Study questions: a small binder against a HotDog ACOT-type domain-containing protein

The target is a HotDog ACOT-type domain-containing protein from Bacillota.

Target sequence: MIGVDRHIAAAHMVLGKDLNPHGTLFAGQAVSYMIECGFLAVQSFLHSSHIVCLGVDGLRFLRPVHKENTIQLDSLIVYAGTASVGVYVQLLIAGGGRQAAEGFVSFVCIDEQTGQSRPHGMILTSLSGNEKKLQDMYMTYKGMTR
Starting binder sequence: MKIKKFKDKRGRELLAIAFEEDGWTNLIIYNPKSGSYNQFSFADEMSFEDLEKFVKKIIELVKFN

Co-folded model of the target and the binder:
């Protein structure tokens, strides 16, 4: 299997409509950006748009994002099951690389005719030490051992 | 600790469980029918109104099954 791109990065402006009354990015909108970035990584990995988000795990909001900030989202595929794909996503404040949020998002490949899960046929290979650490964290959140 | 019930547009009943621990606000959105849940942690204090708004947004984004 030739190397598969497992990483997606995206930049966003923080828009006034997406702020809470205190002038910081609404956490729900941040999650929306994070899921979208994860979706793009999975779409690229599977070469398919027939995927749905099943859930999020370990989502932590570490610091506020202000309207003057530009943000970067990074997603990295860390787990491939039979039909599922696990993605690590983080939200960084540009200019300093400070992490504002992080977490894991789970997706499943579906059969568009039946709406049921289907095997995607992909595997992860050649994980770095950091990628293995993230995979272990994901598997722990999902209750997977060994 | 606060617990509040929500319904999504599909009629699913979900429980939002919020509690403070070590300066963090923790939130669990739990589906008692399936046993699935999602957990969120915030380093800053979250008002009750902000948590409710967040919960409503999450149940639109995540398909609990």
């Amino acid at each position: 299997m030739i190397g598969v791109d497992r990483h997606i990065a995206a930049a966003h402006m923080v828009l006034g409509k997406d702020l809470n009354p205190h002038g910081t990015l609404f956490a729900g909108q941040a999650v929306s950006y994070m899921i979208e970035c994860g979706f793009l990584a999975v779409q690229s990995f599977l070469h398919s748009s027939h995927i749905v988000c099943l859930g999020v795990d370990g989502l932590r909001f570490l610091r506020p994002v202000h309207k003057e900030n530009t943000i970067q989202l990074d997603s990295l595929i860390v787990y491939a099951g039979t039909a599922s794909v696990g993605v690590y996503v983080q939200l960084l404040i540009a200019g300093g690389g400070r992490q504002a949020a992080e977490g894991f998002v789970s997706f499943v490949c579906i059969d568009e005719q039946t709406g049921q899960s289907r095997p995607h046929g992909m595997i992860l290979t050649s994980l770095s030490g950091n990628e293995k650490k993230l995979q272990d964290m994901y598997m722990t959140y999902k209750g997977m051992t060994r | 600790m606060k617990i509040k019930k929500f319904k999504d547009k599909r009629g699913r009943e979900l429980l939002a469980i919020a509690f403070e621990e070590d300066g963090w606000t923790n939130l669990i959105i739990y589906n008692p029918k399936s046993g699935s849940y999602n957990q969120f942690s915030f380093a800053d204090e979250m008002s009750f109104e902000d948590l409710e708004k967040f919960v409503k947004k999450i149940i639109e984004l995540v398909k609990f099954n």

Structures and outcomes alike are computed, not measured: each interface was generated by a model, and its effect on binding was predicted by scoring that interface.

Q: The first candidate makes the edit F54A in helix 1 of the binder. Does the F54A variant represent an improvement in binding to the target?

A: No, a large regression is predicted, so the starting design remains the best design so far. F54 lies against the target's A27, G28, V31 and F61. With A54 the model no longer settles on a confident arrangement, so no new contacts can be read. A likely reason is size: alanine is far too small to replace the broad greasy surface of phenylalanine.

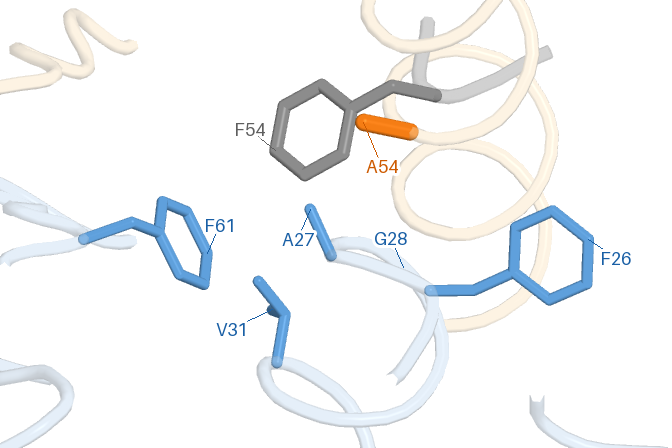
F54A, with the old side chain in gray, the new one in orange and the target's F26, A27, G28, V31 and F61 in blue. Each close-up shows one of several predicted models, with close polar atoms joined by dashes; the text goes by what most predictions agree on, which may be fewer bonds.

Q: The next candidate changes the neighboring residue in helix 1. Estimate whether K53A improves, impairs, or maintains binding.

A: It likely improves binding, and the edit is carried forward into a new best design so far. K53 rests on the target's F26, and A53 still does. Elsewhere, the binder's D50, also in helix 1, gains a hydrogen bond to the target's H22. Perhaps a small, uncharged side chain simply suits the aromatic F26 better than a long, charged one. Whether the new D50 bond adds to the gain cannot be separated out here.

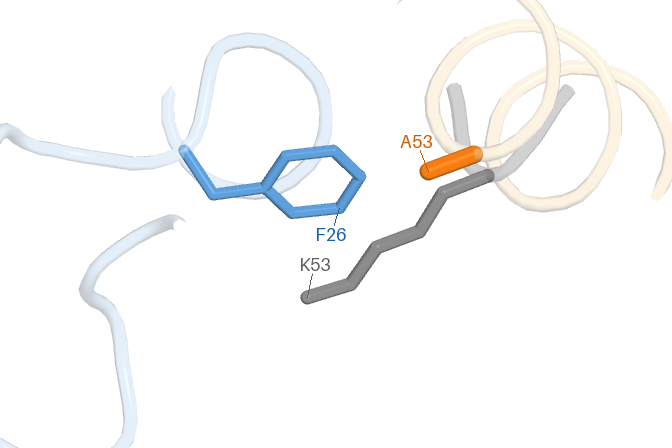
K53A beside the target's F26.

Q: D50 in helix 1 now hydrogen-bonds to the target's H22. If D50Q were made, would binding to the target suffer?

A: Yes, binding would be expected to suffer, and the best design so far keeps D50. Q50 still lies against H22, but the hydrogen bond is gone. Glutamine is polar but carries no charge, whereas aspartate is negative. The likely lesson is that contact with H22 is not enough by itself, and that the bond made by the shorter, acidic side chain matters.

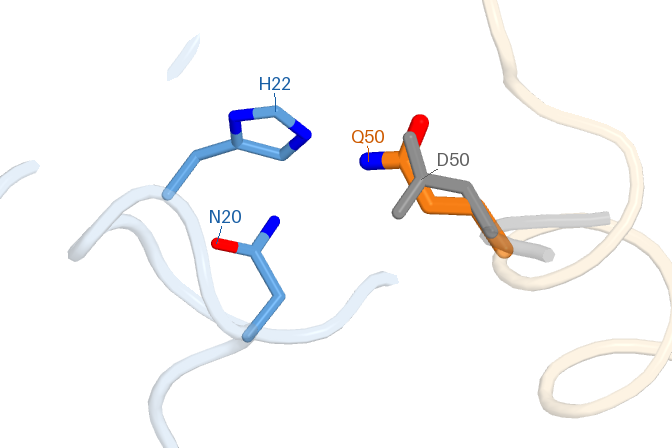
D50Q near the target's N20 and H22.

Q: A43 sits in a loop just after strand 4 of the binder. Explain whether the A43E variant gains or loses affinity for the target compared with the best design so far.

A: It is predicted to lose affinity, so A43 stays. The listed contacts do not explain the drop: both A43 and E43 pair backbone to backbone with the target's F61, and both lie against its L62. One possible reason is that a large, negatively charged side chain is a poor neighbor for a greasy leucine, while a small alanine is an easy one.

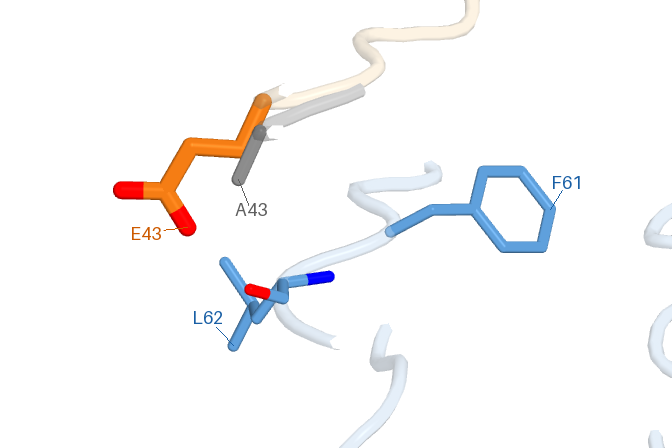
A43E beside the target's F61 and L62.

Q: Residue 39 is in strand 4, where the backbone of Q39 hydrogen-bonds with the backbone of the target's L59. Is it true that Q39T would leave binding to the target unaffected?

A: No, binding is predicted to rise, and T39 is carried forward into the best design so far. The backbone pairing with L59 remains, and the threonine side chain adds a hydrogen bond to the backbone of the target's G58. Nearby, the binder's N38 picks up contact with the target's G55, while S41 loses its contact with R60. The extra bond from a compact polar side chain is a plausible source of the gain.

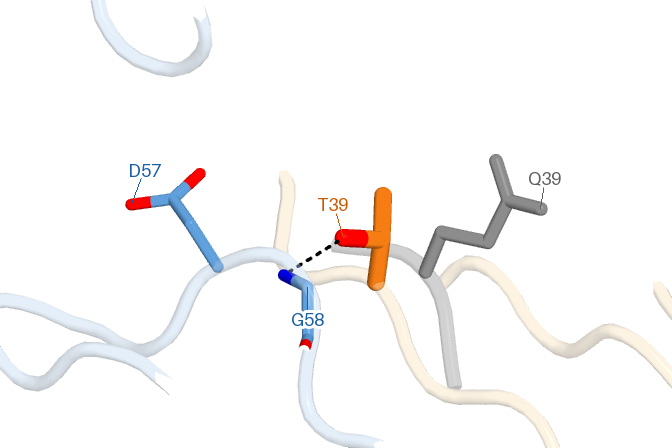
Q39T near the target's D57 and G58.

Q: F42, also in strand 4, lies against the target's F61. Does F42Y hurt the binder's binding?

A: Yes, the prediction is that it hurts binding badly, so F42 is kept. The two side chains are both aromatic and differ only by a hydroxyl group, yet with Y42 the model finds no arrangement it is confident in. The contacts therefore cannot show what goes wrong. The added polar group may be unwelcome where phenylalanine meets phenylalanine.

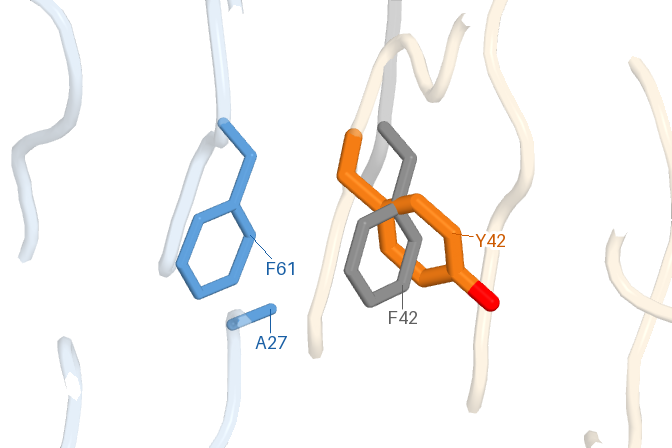
F42Y laid onto the earlier design's pose, with the target's A27 and F61.

Q: L61 is in helix 1, against the target's V31, S32 and I35. Does the L61D variant represent an improvement in binding to the target?

A: No, a large regression is predicted, and the best design so far still has L61. D61 makes no steady contact with the target at all. There are small shifts nearby: the binder's S41 touches R60 again, and V62 trades G55 for I35. These evidently do not make up for the loss. A negative charge in place of a greasy side chain is a poor match for valine and isoleucine, which is the likely reason.

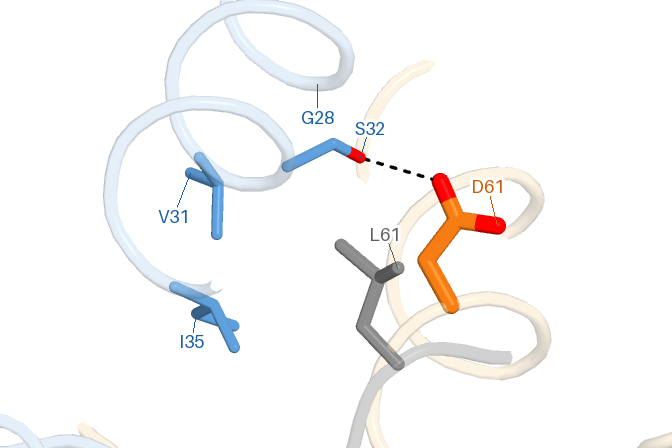
L61D with the target's G28, V31, S32 and I35.

Q: F64 lies in the loop near the end of the chain and has no steady contact with the target. Estimate whether F64H improves, impairs, or maintains binding.

A: It likely impairs binding, so F64 stays. H64 makes only a faint contact with the target's V52 and L54. Meanwhile the binder's W24 no longer lies against R60, and N38 no longer lies against G55 or V56. Those losses fit the predicted drop, although why a change in this loop should bring them about is not clear from the contacts.

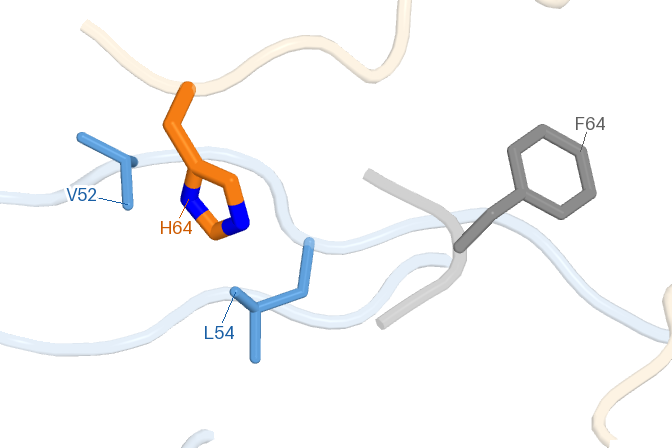
F64H, with the old binder laid onto the new pose, near the target's V52 and L54.

Q: F40 is in strand 4, against the target's V56 and L59. If F40K were made, would binding to the target suffer?

A: Yes, binding would be expected to suffer severely, and F40 is retained. No confident arrangement emerges with K40, so its contacts cannot be read. The likely reason is a mismatch of character: V56 and L59 are both greasy, and lysine puts a positive charge where an uncharged aromatic ring had been.

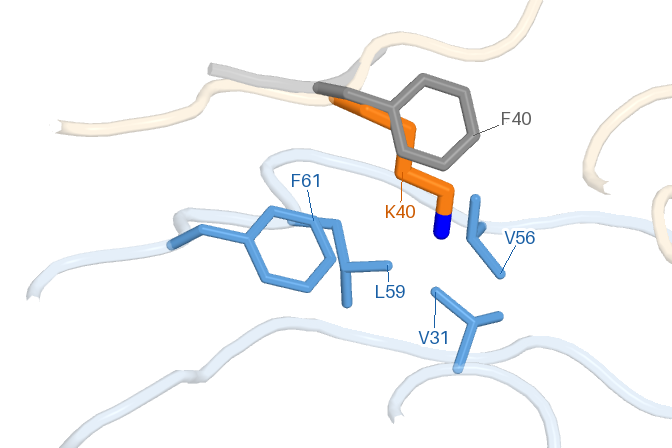
F40K laid onto the earlier design's pose, with the target's V31, V56, L59 and F61.

Q: N38, in strand 4, lies against the target's G55 and V56, and its side chain hydrogen-bonds to the backbone of V56. Explain whether the N38S variant gains or loses affinity for the target compared with the best design so far.

A: It is predicted to gain affinity, and S38 is carried forward into a new best design so far. The serine side chain keeps both the hydrogen bond to the backbone of V56 and the contact with V56, giving up only G55. Around it, T39 gains a backbone pairing with V56, K63 reaches V52, and V62 moves from G55 to L54. Perhaps a smaller polar side chain lets the strand sit more snugly.

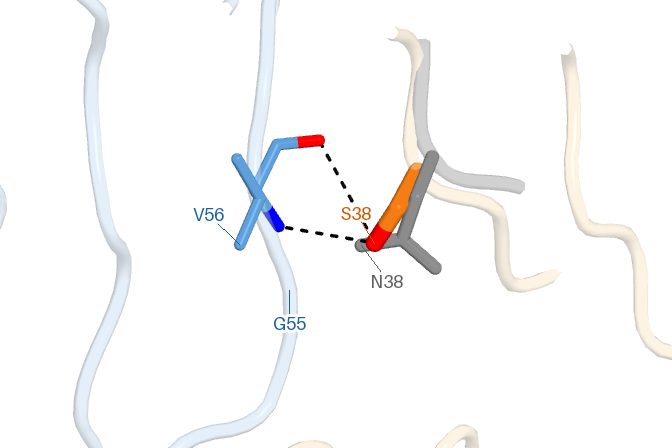
N38S beside the target's G55 and V56.

Q: F40 comes up again, this time with an uncharged, greasy replacement. Is it true that F40M would leave binding to the target unaffected?

A: No, binding is predicted to drop sharply, so F40 stays in the best design so far. M40 keeps its contact with the target's L59 but loses V56, and the binder's I58 loses V31. V62 gains C53 and G55, and the backbone of F64 pairs with that of L54, but these additions do not rescue the design. Since methionine is greasy too, the likely shortfall is the missing aromatic ring.

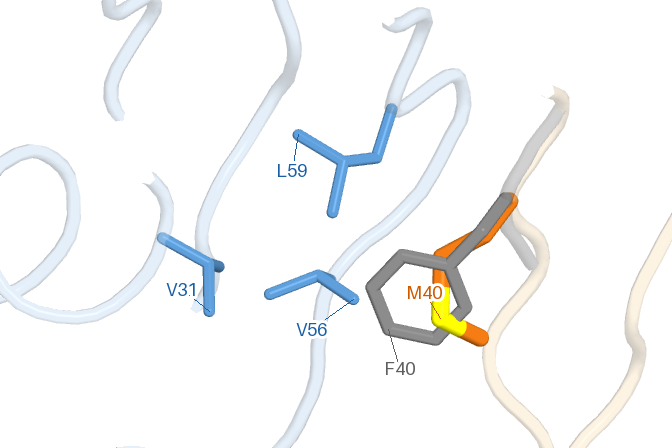
F40M with the target's V31, V56 and L59.

Q: F54 in helix 1 touches the target's A27, G28, V31 and F61. Does F54Y hurt the binder's binding?

A: Yes, it is predicted to hurt binding, though less severely than F54A did, and F54 remains. Y54 touches the same four target residues, so its own contacts do not account for the drop. The one listed loss is elsewhere, where L61 no longer meets V31. The tyrosine hydroxyl, a polar group placed among mostly greasy neighbors, is a possible cause.

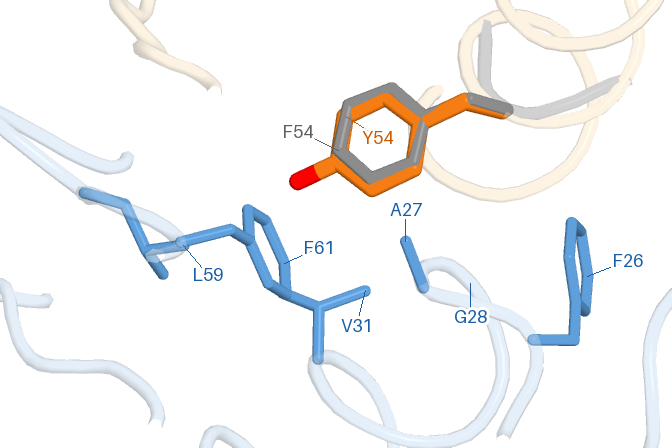
F54Y with the target's F26, A27, G28, V31, L59 and F61.

Q: M46 is in a loop and has no steady contact with the target. Does the M46Q variant represent an improvement in binding to the target?

A: No; binding is predicted to be neither better nor worse, and the best design so far is left as it was. Q46 has no steady contact either. A greasy side chain has become a polar one, but with no target residue close by, the swap probably has little to act on.

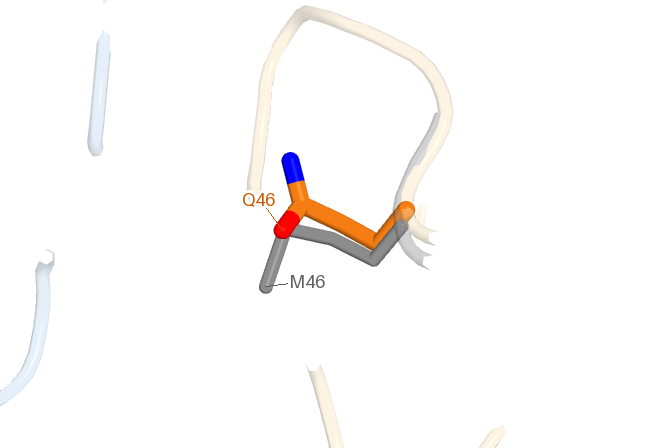
M46Q, with no target residue close enough to be drawn.

Q: I58 is in helix 1, against the target's V31. Estimate whether I58V improves, impairs, or maintains binding.

A: It likely maintains binding, and the best design so far keeps I58. V58 is slightly smaller and makes no steady contact with V31. Losing that contact with so little predicted effect suggests that I58 contributes only modestly, perhaps because F54 and L61 already cover V31.

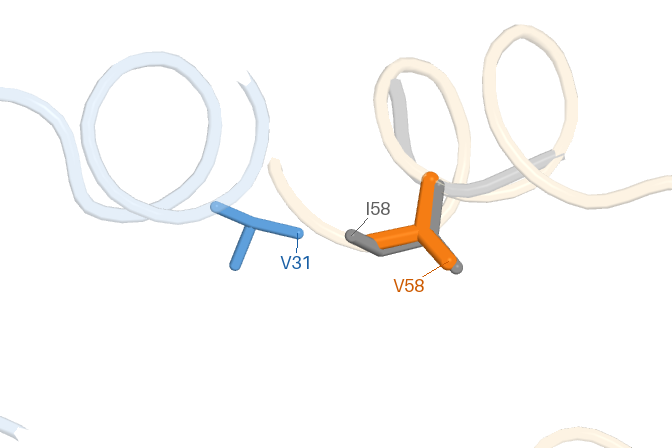
I58V beside the target's V31.

Q: D44 sits in a loop and makes only a marginal contact with the target's P64. If D44N were made, would binding to the target suffer?

A: No, it would be expected to hold steady, and D44 is left in place. N44 makes similarly faint contact with P64 and also with R63. The edit removes a negative charge close to a positively charged arginine, yet the prediction hardly moves, probably because the contact is so slight either way.

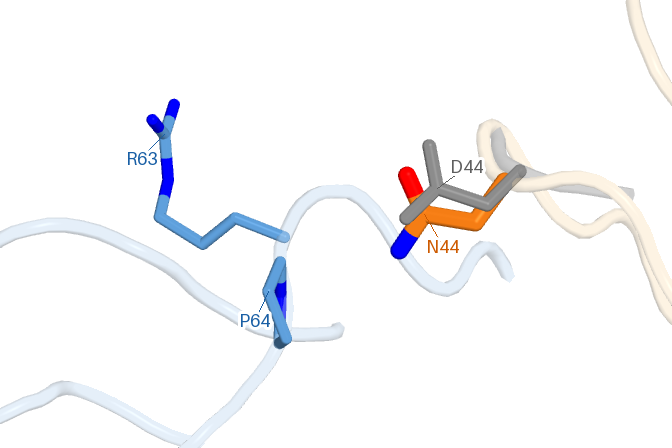
D44N near the target's R63 and P64.

Q: One more replacement at F54 is greasy but not aromatic. Explain whether the F54L variant gains or loses affinity for the target compared with the best design so far.

A: It is predicted to lose affinity, so F54 is retained. L54 still touches the target's A27 but no longer meets G28, V31 or F61. Leucine has the right greasy character, yet it is smaller and lacks a ring, and this probably leaves much of the surface uncovered.

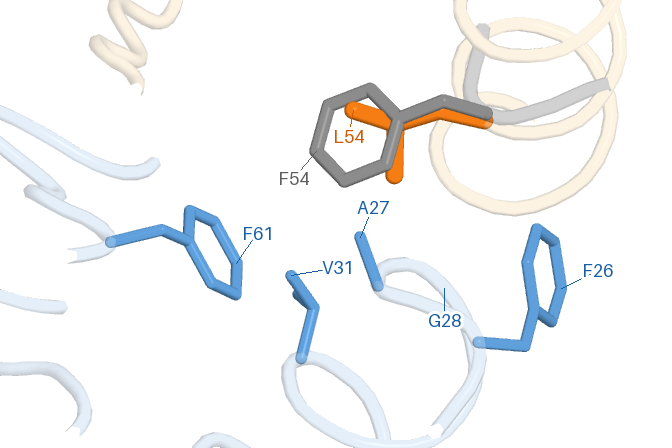
F54L with the target's F26, A27, G28, V31 and F61.

Q: S41, in strand 4, pairs backbone to backbone with the target's L59 and F61. Is it true that S41V would leave binding to the target unaffected?

A: No, binding is predicted to drop, and S41 stays. V41 keeps both backbone pairings and adds contact with R60. Nearby, however, T39 loses its backbone pairing with V56, K63 loses V52, and V62 gives up L54 for G55 and V56, while D50 now also lies against H22. The bulkier, greasy valine may disturb the strand's neighbors, but the contacts shift both ways and do not settle the matter.

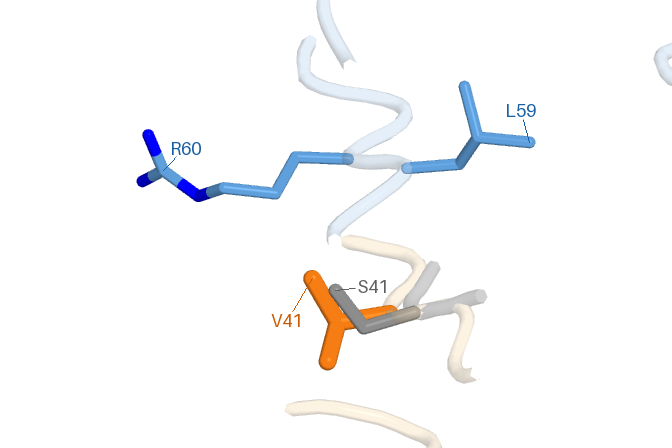
S41V with the target's L59 and R60.

Q: F42 in strand 4 meets the target's F61. Does F42N hurt the binder's binding?

A: Yes, a large loss of binding is predicted, and F42 is kept. As with F42Y, no confident arrangement appears, so there are no new contacts to compare. Asparagine is smaller, polar and not aromatic, so it probably cannot replace phenylalanine against F61.

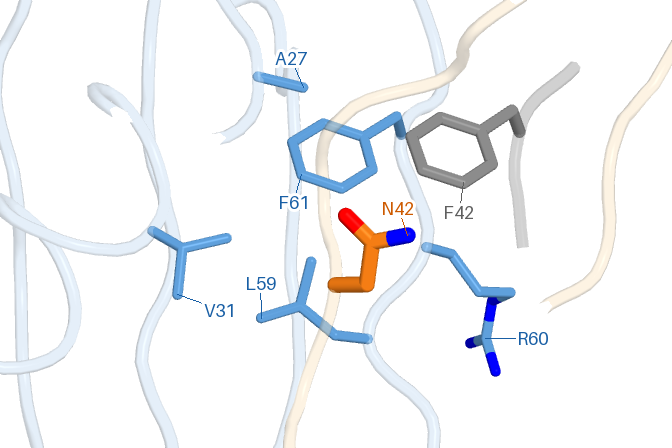
F42N laid onto the earlier design's pose, with the target's A27, V31, L59, R60 and F61.

Q: The last candidate returns to F40, with a replacement that keeps the aromatic ring. Does the F40Y variant represent an improvement in binding to the target?

A: No, a regression is predicted, though a milder one than with F40K or F40M. Y40 still lies against the target's V56 and L59, so the contacts do not explain the drop. The added hydroxyl may be a poor fit beside two greasy residues.

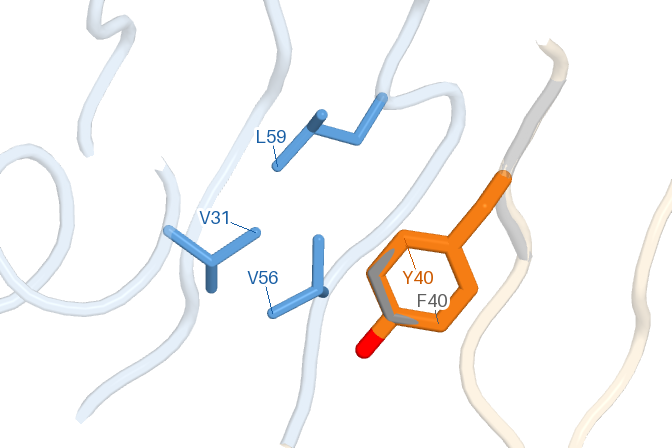
F40Y with the target's V31, V56 and L59.

The best design overall is therefore the one carrying K53A, Q39T and N38S, and it is predicted to bind far better than the starting design.

Final binder sequence: MKIKKFKDKRGRELLAIAFEEDGWTNLIIYNPKSGSYSTFSFADEMSFEDLEAFVKKIIELVKFN

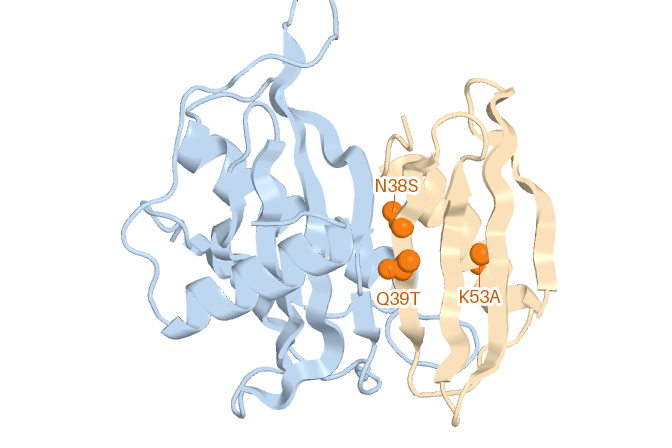
The whole final complex, with the target in pale blue, the binder in pale orange and the side chains that differ from the start shown as orange spheres.

What does this target want from a binder? The predictions favor a greasy core built from strand 4 and helix 1. F40, against the target's V56 and L59, and F42, against F61, seem to need phenylalanine itself: every replacement scored worse, including tyrosine at both positions. F54, which covers A27, G28, V31 and F61, follows the same pattern, with alanine the most damaging of its three replacements. L61, facing V31, S32 and I35, should stay greasy and not become acidic, though aspartate is the only alternative seen there.

Around that core, the predictions favor small side chains, some of them polar. Serine at 38 and threonine at 39 can each hydrogen-bond to the target's backbone, and alanine at 53 sits well beside F26. D50 is best left acidic near H22, judging from glutamine alone. Small residues also look preferable at 41 and 43, where valine and glutamate respectively were predicted to do worse, even though the backbone pairings survived.

Things to avoid are charge or added polarity in the greasy core, and bulk along the strand's edge. F64 also merits caution, since histidine there was predicted to weaken binding for reasons that remain unclear. The single edits M46Q, D44N and I58V changed little, so those positions may offer some freedom, perhaps for other design needs.